# Side-chain swaps in a nanobody against an ASCH domain

A glutamine on one of the target's helices lies at the heart of this site, with a glutamate and a phenylalanine close by. The target is an ASCH domain-containing protein from Bacteria candidate phyla, and the binder is a 113-residue nanobody. Every structure and binding verdict here comes from computation, with no experiment behind it.

Target sequence: MKTIYFTVGEPYKSLILQGKKTVEGRLCKGKFSELQVGDFLQFQDTGECLEIIALTHYPSFKAMLENEGLKHTLPGITEIDHGREVYYQFYTPEEEKTFGVLAISIRLKTT

Starting nanobody: DVQLQASGGGSVQAGGSLRLSCVASQNILDIIFIGWYRQVPGSQRERVALIIFGIELYAGSVEGRFTISRDNAKNSIYLQMNNLKPEDSAVYYCRALTGDSYWGQGTQVTVSS

Structure prediction before any mutation:
């Protein structure tokens, strides 16, 4: 069991904390490639802790968005192509192909 | 729905500057991303500058010359375009992504040599 520090920008950080965004999508590389169910993600800036309850691998962000649903991954976005476009602001299709996509199912850890 | 009103286009000589403005009908802090695209006839609209997750992203061809900024009190974003080149001539569109994608009306930028 380990804790991985990460950042998520608004509005999605707040939506995670409200329980509206329950799936975080990342390339399966670096520190994210080492995750296991029961590990924690912790916001580097404010310290809230998220329990990882499932990990699902996909060949692409499109596949992740289709199977996990926009309401869980990118609440507010209504079309898959717009959702892909959000991820492609930060990632290239070449990186996506090389590393694949990890869907990280999360919930806010309560004490 | 988001309504976007873009302005500030015009004609300028190479090396000159222009500032584009875009006013949004809702709080820009609630928008997933907002920014500027441009289109030359016969081509797809291409990203110029965006604010997404509080981060400014630029196309490589404009980095160092263009600056996106926002004024939350006026619900507006701006594109300061410096050292303009003829290749920057295009129709410029502001765009917001919230639940769907919304585009402003284009504003023409023409850079003469």
């Amino acid at each position: 069991m380990k804790t991985i520090y990460f950042t998520v920008g608004e509005p999605y950080k707040s939506l995670i904390l409200q329980g509206k965004k329950t799936v975080e999508g990342r390339l399966c590389k670096g520190k994210f490639s080492e995750l296991q169910v029961g590990d924690f993600l912790q916001f580097q800036d404010t310290g809230e802790c998220l329990e990882i309850i499932a990990l699902t691998h996909y060949p692409s962000f499109k596949a992740m968005l289709e199977n996990e649903g926009l309401k869980h991954t990118l609440p507010g976005i209504t079309e898959i192509d717009h959702g892909r476009e959000v991820y492609y602001q930060f990632y290239t299709p070449e990186e996506e192909k090389t590393f694949g996509v990890l869907a990280i199912s999360i919930r806010l850890k309560t004490t | 729905d988001v309504q976007l009103q873009a302005s500030g286009g015009g004609s300028v000589q190479a090396g000159g500057s222009l500032r584009l403005s875009c006013v949004a009908s809702q709080n820009i802090l609630d928008i997933i991303f907002i920014g500027w695209y441009r289109q030359v006839p016969g081509s797809q609209r291409e990203r110029v500058a965006l604010i997404i997750f509080g981060i400014e992203l630029y196309a490589g061809s404009v980095e160092g010359r263009f600056t996106i900024s926002r004024d939350n009190a006026k619900n507006s974003i701006y594109l300061q375009m410096n050292n303009l080149k003829p290749e920057d001539s295009a129709v410029y569109y502001c765009r917001a992504l919230t639940g769907d994608s919304y585009w402003g009306q284009g504003t023409q930028v023409t850079v003469s040599s």

Residues are numbered sequentially along each chain, not by an antibody scheme. The glutamine is the target's Q89, which shares a helical face with H82, E85, V86 and F90. The target's G9, P11 and Y12 lie alongside, as does a loop carrying I77 and T78.

At the start, the binder's CDR2 covers Q89 and F90, and its framework residue R47 hydrogen-bonds to Q89. CDR1 touches the target's Y12, I77 and V86, while CDR3 reaches T78, H82 and E85. Each candidate carries one swap and is compared with the baseline, the best design up to that point.

## F53M

The binder's F53, in CDR2, rests against the target's G9, Y12, V86 and F90. Is F53M good or bad for binding?

Good, by prediction, and this becomes the baseline. M53 keeps G9, Y12 and F90 but lets go of V86. A flexible methionine may settle between the target's aromatic rings more comfortably than a rigid ring does.

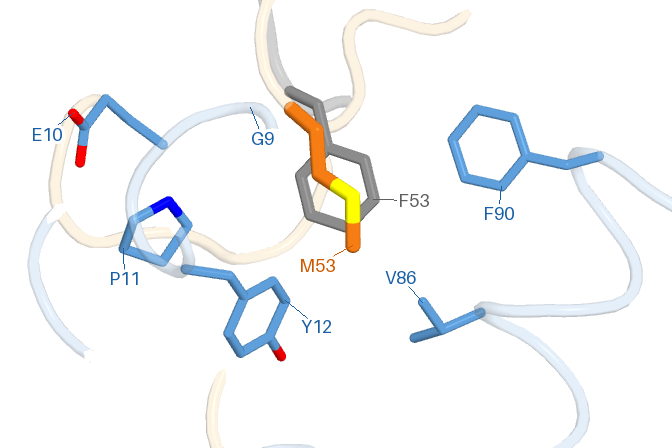
F53M beside the target's G9, Y12, V86 and F90, with the old side chain gray, the new one orange and target residues blue. The close-ups each come from a single predicted structure, whose polar contacts are dashed; a bond that most other predictions lack is treated as absent in the text.

## S101D

The binder's S101, in CDR3, only grazes the target's H82. Does S101D damage binding?

It does; predicted binding suffers, and serine stays. D101 also just brushes H82, so the contacts reveal little. A carboxylate with no firm partner may be unwelcome near the target's acidic residues.

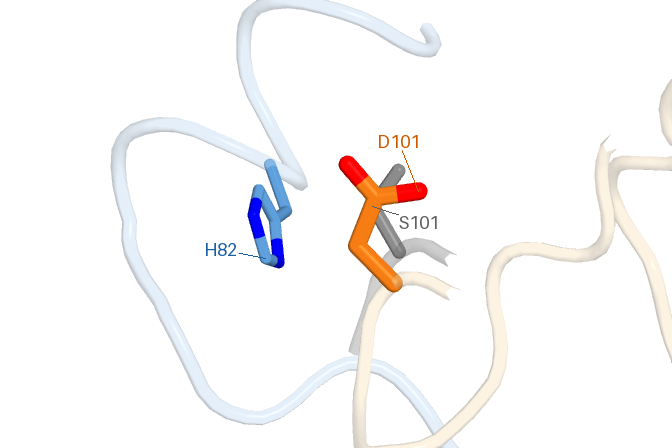
S101D near the target's H82.

## R95Y

In CDR3, the binder's R95 forms a salt bridge with the target's E85. Can you tell whether R95Y improves or worsens binding?

It worsens it greatly in the model, so arginine is kept. The candidate has no reliable bound position. Tyrosine cannot supply a positive charge, which suggests that the pairing with E85 helps anchor the nanobody.

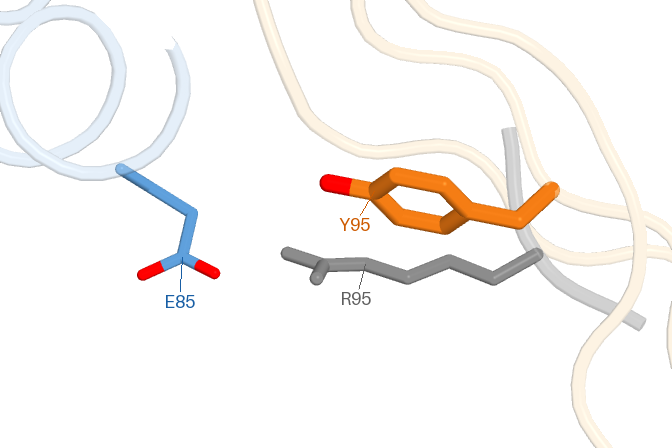
R95Y with the target's E85.

## I32P

In this baseline, the binder's I32, in CDR1, lies against the target's P11, Y12 and I77. Weaker or stronger: the binder with I32P?

Much weaker, the prediction says, and the swap is dropped. No dependable complex emerges. Proline has less reach than isoleucine, lacks a backbone NH and restricts the chain, so it could spoil both the nonpolar contact and the shape of the loop.

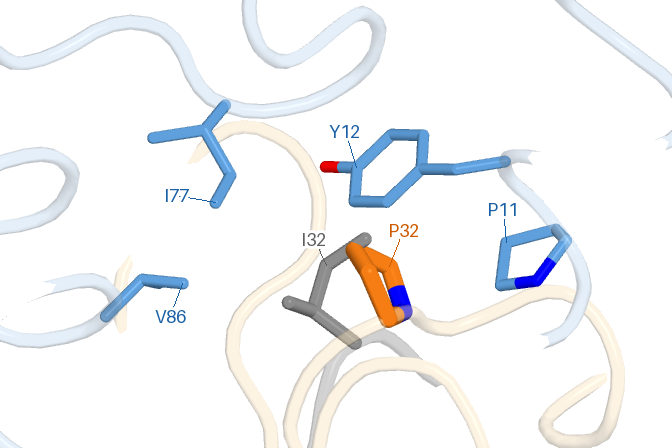
I32P among the target's P11, Y12, I77 and V86.

## S101A

The binder's S101 still makes only glancing contact with the target's H82. Is the S101A variant a gain or a loss for binding?

Seemingly a gain, as computed, and it joins M53 in the baseline. A101 sits against H82, and elsewhere the binder's R47 gains a hydrogen bond to the backbone of the target's Q89. Taken with the aspartate result, this suggests that a small nonpolar group suits the histidine ring better than a polar or charged one.

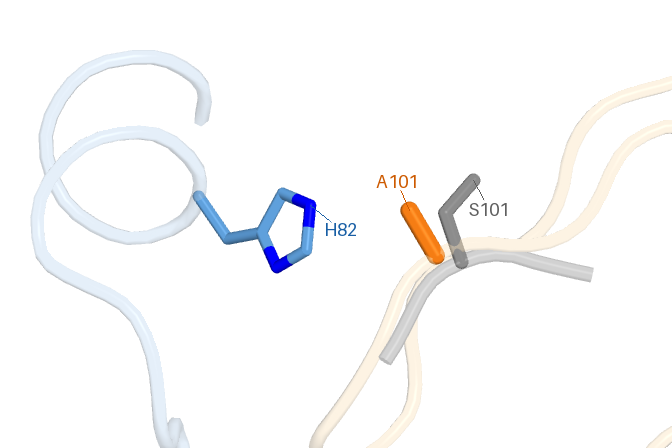
S101A next to the target's H82.

## L57E

The binder's L57, in CDR2, leans on the target's Q89. Would L57E disrupt binding?

Yes, modelled binding is severely disrupted, and leucine remains. The glutamate candidate cannot be placed with confidence. Although glutamine has a polar tip, its stem offers nonpolar surface, and covering that with a charged group is probably costly.

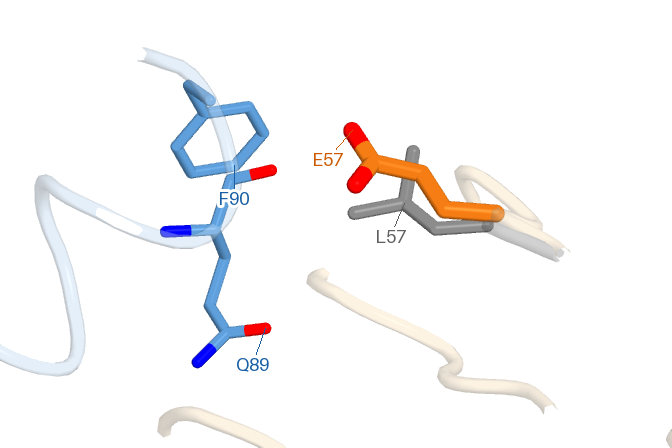
L57E, laid onto the earlier design's pose, with the target's Q89 and F90.

## L29S

The binder's L29, in CDR1, has no lasting contact with the target. Is L29S good or bad for binding?

Bad, by a large predicted margin, so the baseline is unchanged. S29 makes no lasting contact either, and the interface does not explain the drop. An indirect effect on the loop is possible but unproven.

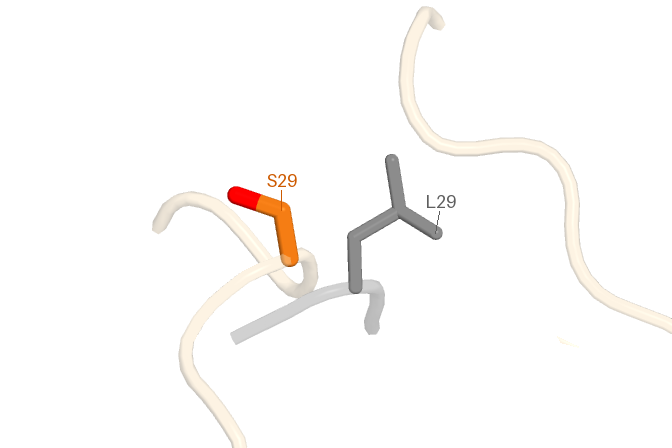
L29S, with no target residue close enough to be drawn.

## T98D

The binder's T98, in CDR3, lightly brushes the target's I77. Does T98D damage binding?

It does; computed binding suffers badly, and threonine is retained. The model finds no convincing placement. Aspartate would bring charge close to a nonpolar side chain, and it might also disturb the binder's neighboring G99, which hydrogen-bonds to the target's T78.

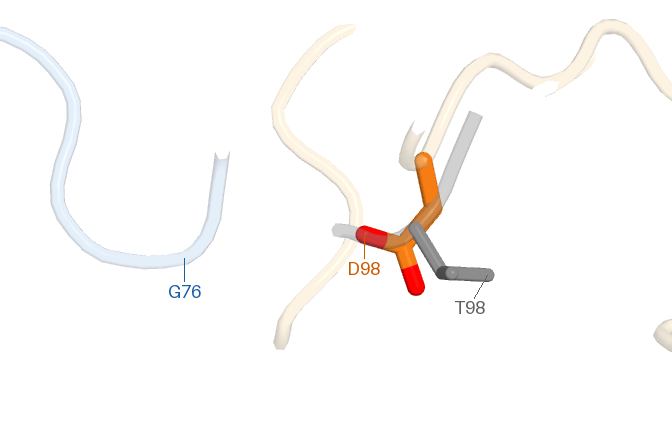
T98D near the target's G76.

## I52L

In CDR2, the binder's I52 nestles against the target's Q89 and F90. Does I52L improve or worsen binding?

It is predicted to worsen it sharply, and isoleucine stays. The candidate's bound position is uncertain. Leucine has the same size and similar greasiness but branches one carbon farther from the backbone, so shape probably matters here, either for the fit or for supporting CDR2.

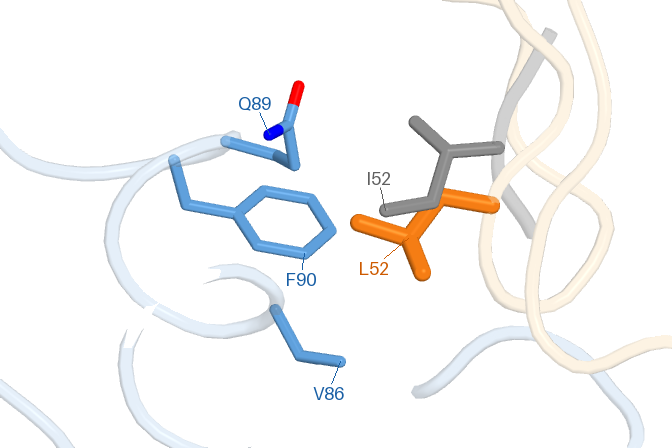
I52L facing the target's V86, Q89 and F90.

## M53F

The binder's M53 touches the target's G9, Y12 and F90. Weaker or stronger: the binder with M53F, now that A101 is present?

Weaker in the model, so methionine holds its place. F53 regains V86 while keeping the other contacts. The two comparisons at this position agree, and they suggest that how a side chain fits matters more than how many residues it touches.

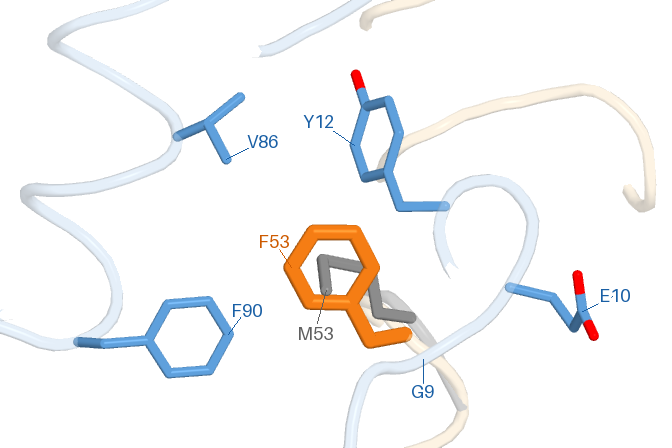
M53F with the target's G9, E10, Y12, V86 and F90.

## L97F

The binder's L97, in CDR3, presses on the target's H82. Would you call L97F a gain or a loss for binding?

Seemingly a heavy loss, by prediction, and it is not carried forward. F97 touches both H82 and E85, and the binder's Y37 gains a hydrogen bond to Q89. However, the binder's I32 leaves Y12, M53 leaves G9, and G99 loses its backbone-to-backbone hydrogen bond with T78. The larger ring appears to shift the nanobody, trading established contacts for less useful ones.

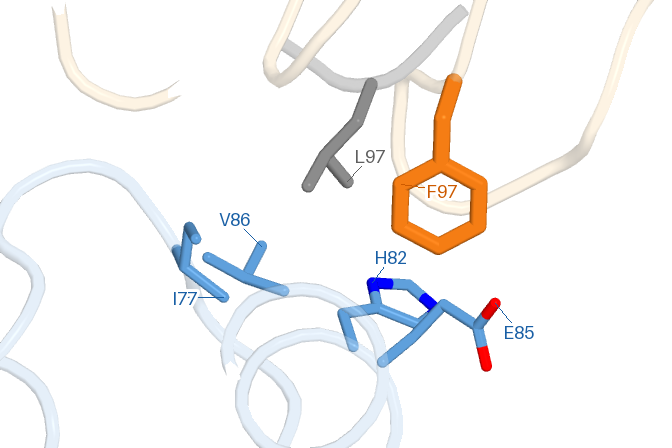
L97F among the target's I77, H82, E85 and V86.

## D100T

The binder's D100, in CDR3, skims the target's H82, and in the starting design it lay near the like-charged E79. Would D100T disrupt binding?

No, it enhances predicted binding, and T100 enters the baseline with M53 and A101. Threonine only grazes T78 and H82, and the binder's I32 loses touch with the target's I77. With so little new contact, the benefit plausibly comes from removing a negative charge beside an acidic surface.

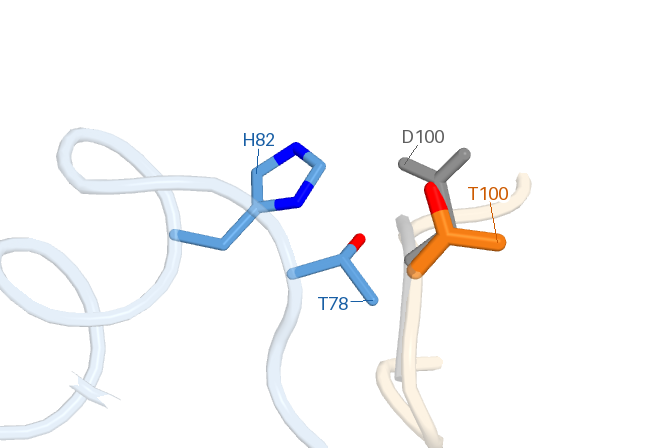
D100T beside the target's T78 and H82.

## L29S with T100 present

In the new baseline, the binder's L29 still has no steady partner on the target. Is L29S good or bad for binding here?

Neither; the prediction is about the same, and leucine is kept. S29 again stays clear of the target. The contacts do not explain why the earlier penalty disappears. The baseline with T100 may be more tolerant, or the first result may reflect variability in the prediction.

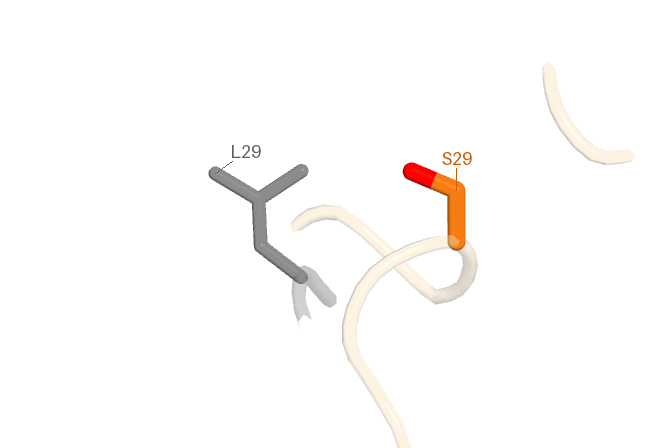
L29S, with the old binder laid onto the new pose and no target residue close enough to be drawn.

## L57N

The binder's L57 continues to rest on the target's Q89. Does L57N damage binding?

It does; binding is expected to suffer greatly, and the baseline stands. No trustworthy pose results. Asparagine is neutral yet fares poorly as glutamate does, so the shared problem is probably the loss of leucine's nonpolar bulk rather than charge alone.

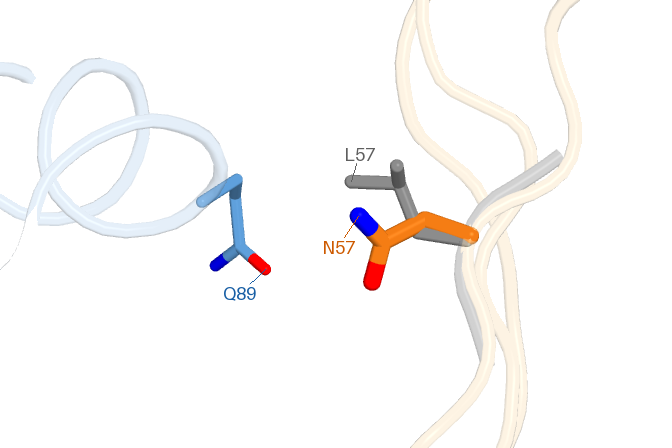
L57N, laid onto the earlier design's pose, with the target's Q89.

## E56N

The binder's E56, in CDR2, makes no sustained contact with the target. Can you tell whether E56N improves or worsens binding?

Neither; it looks neutral in the model and is not adopted. N56 also stays off the target. Removing a negative charge seems to matter little at a position outside the interface.

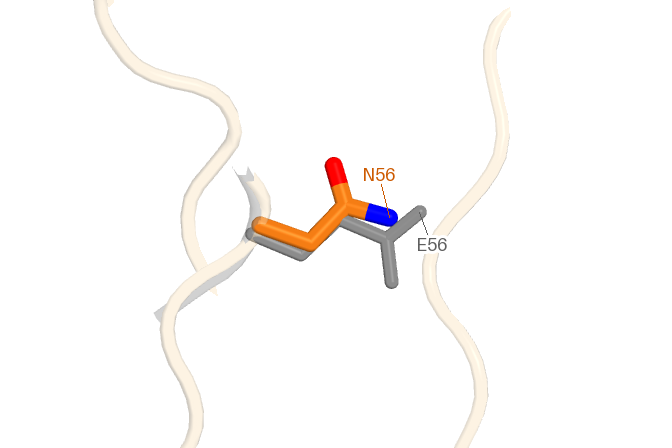
E56N, with no target residue near enough to be drawn.

## F33Y

The binder's F33, in CDR1, now lies against the target's E85. Weaker or stronger: the binder with F33Y?

Weaker, as computed, so phenylalanine stays. Y33 keeps that contact and adds a hydrogen bond to E85. The bond may not repay the cost of taking the hydroxyl out of water, or it may compete with the binder's R95 for the same carboxylate.

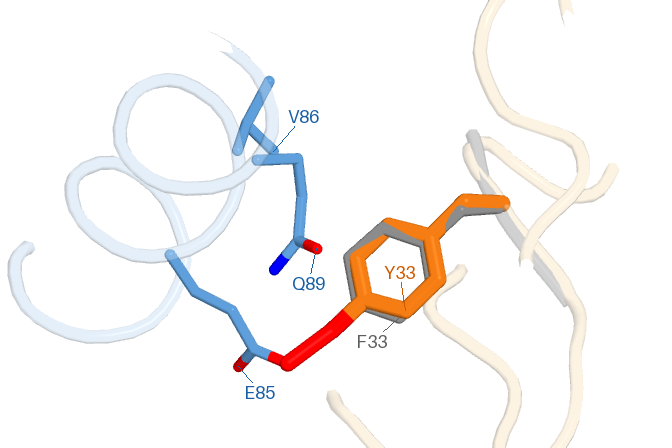
F33Y with the target's E85, V86 and Q89.

## The design with F53M, D100T and S101A

The best design carries these three swaps. It is predicted to bind far better than the starting nanobody, and its interface is modelled with confidence.

Final nanobody: DVQLQASGGGSVQAGGSLRLSCVASQNILDIIFIGWYRQVPGSQRERVALIIMGIELYAGSVEGRFTISRDNAKNSIYLQMNNLKPEDSAVYYCRALTGTAYWGQGTQVTVSS

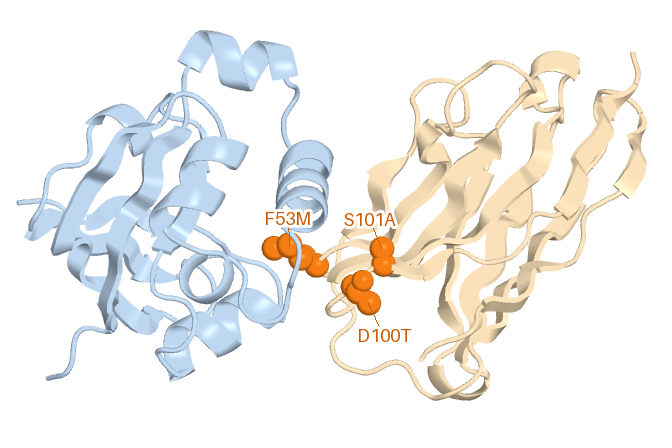
The whole final complex, with the target pale blue, the binder pale orange and the side chains that differ from the start as orange spheres.

## What does this target want from a binder?

The predictions favor well-fitted nonpolar side chains around a few polar anchors. Those anchors are the binder's R95 pairing with the target's E85, R47 hydrogen-bonding to Q89, and the G99 backbone bonding to T78. Of these positions, only 95 is tested directly.

Over the target's Q89 and F90, the models favor isoleucine at binder position 52 and leucine at 57, with L50 also covering Q89. Against the target's Y12, they prefer isoleucine at 32 and flexible methionine at 53. The target's H82 suits leucine at 97 and small alanine at 101, while E85 is better met by phenylalanine than tyrosine at 33.

The predictions argue against aspartate at binder positions 98, 100 and 101, polar residues at 57, proline at 32, a bulky ring at 97 and even a change of branching at 52. An extra contact or hydrogen bond is no guarantee of better predicted binding, especially when established contacts are lost in exchange.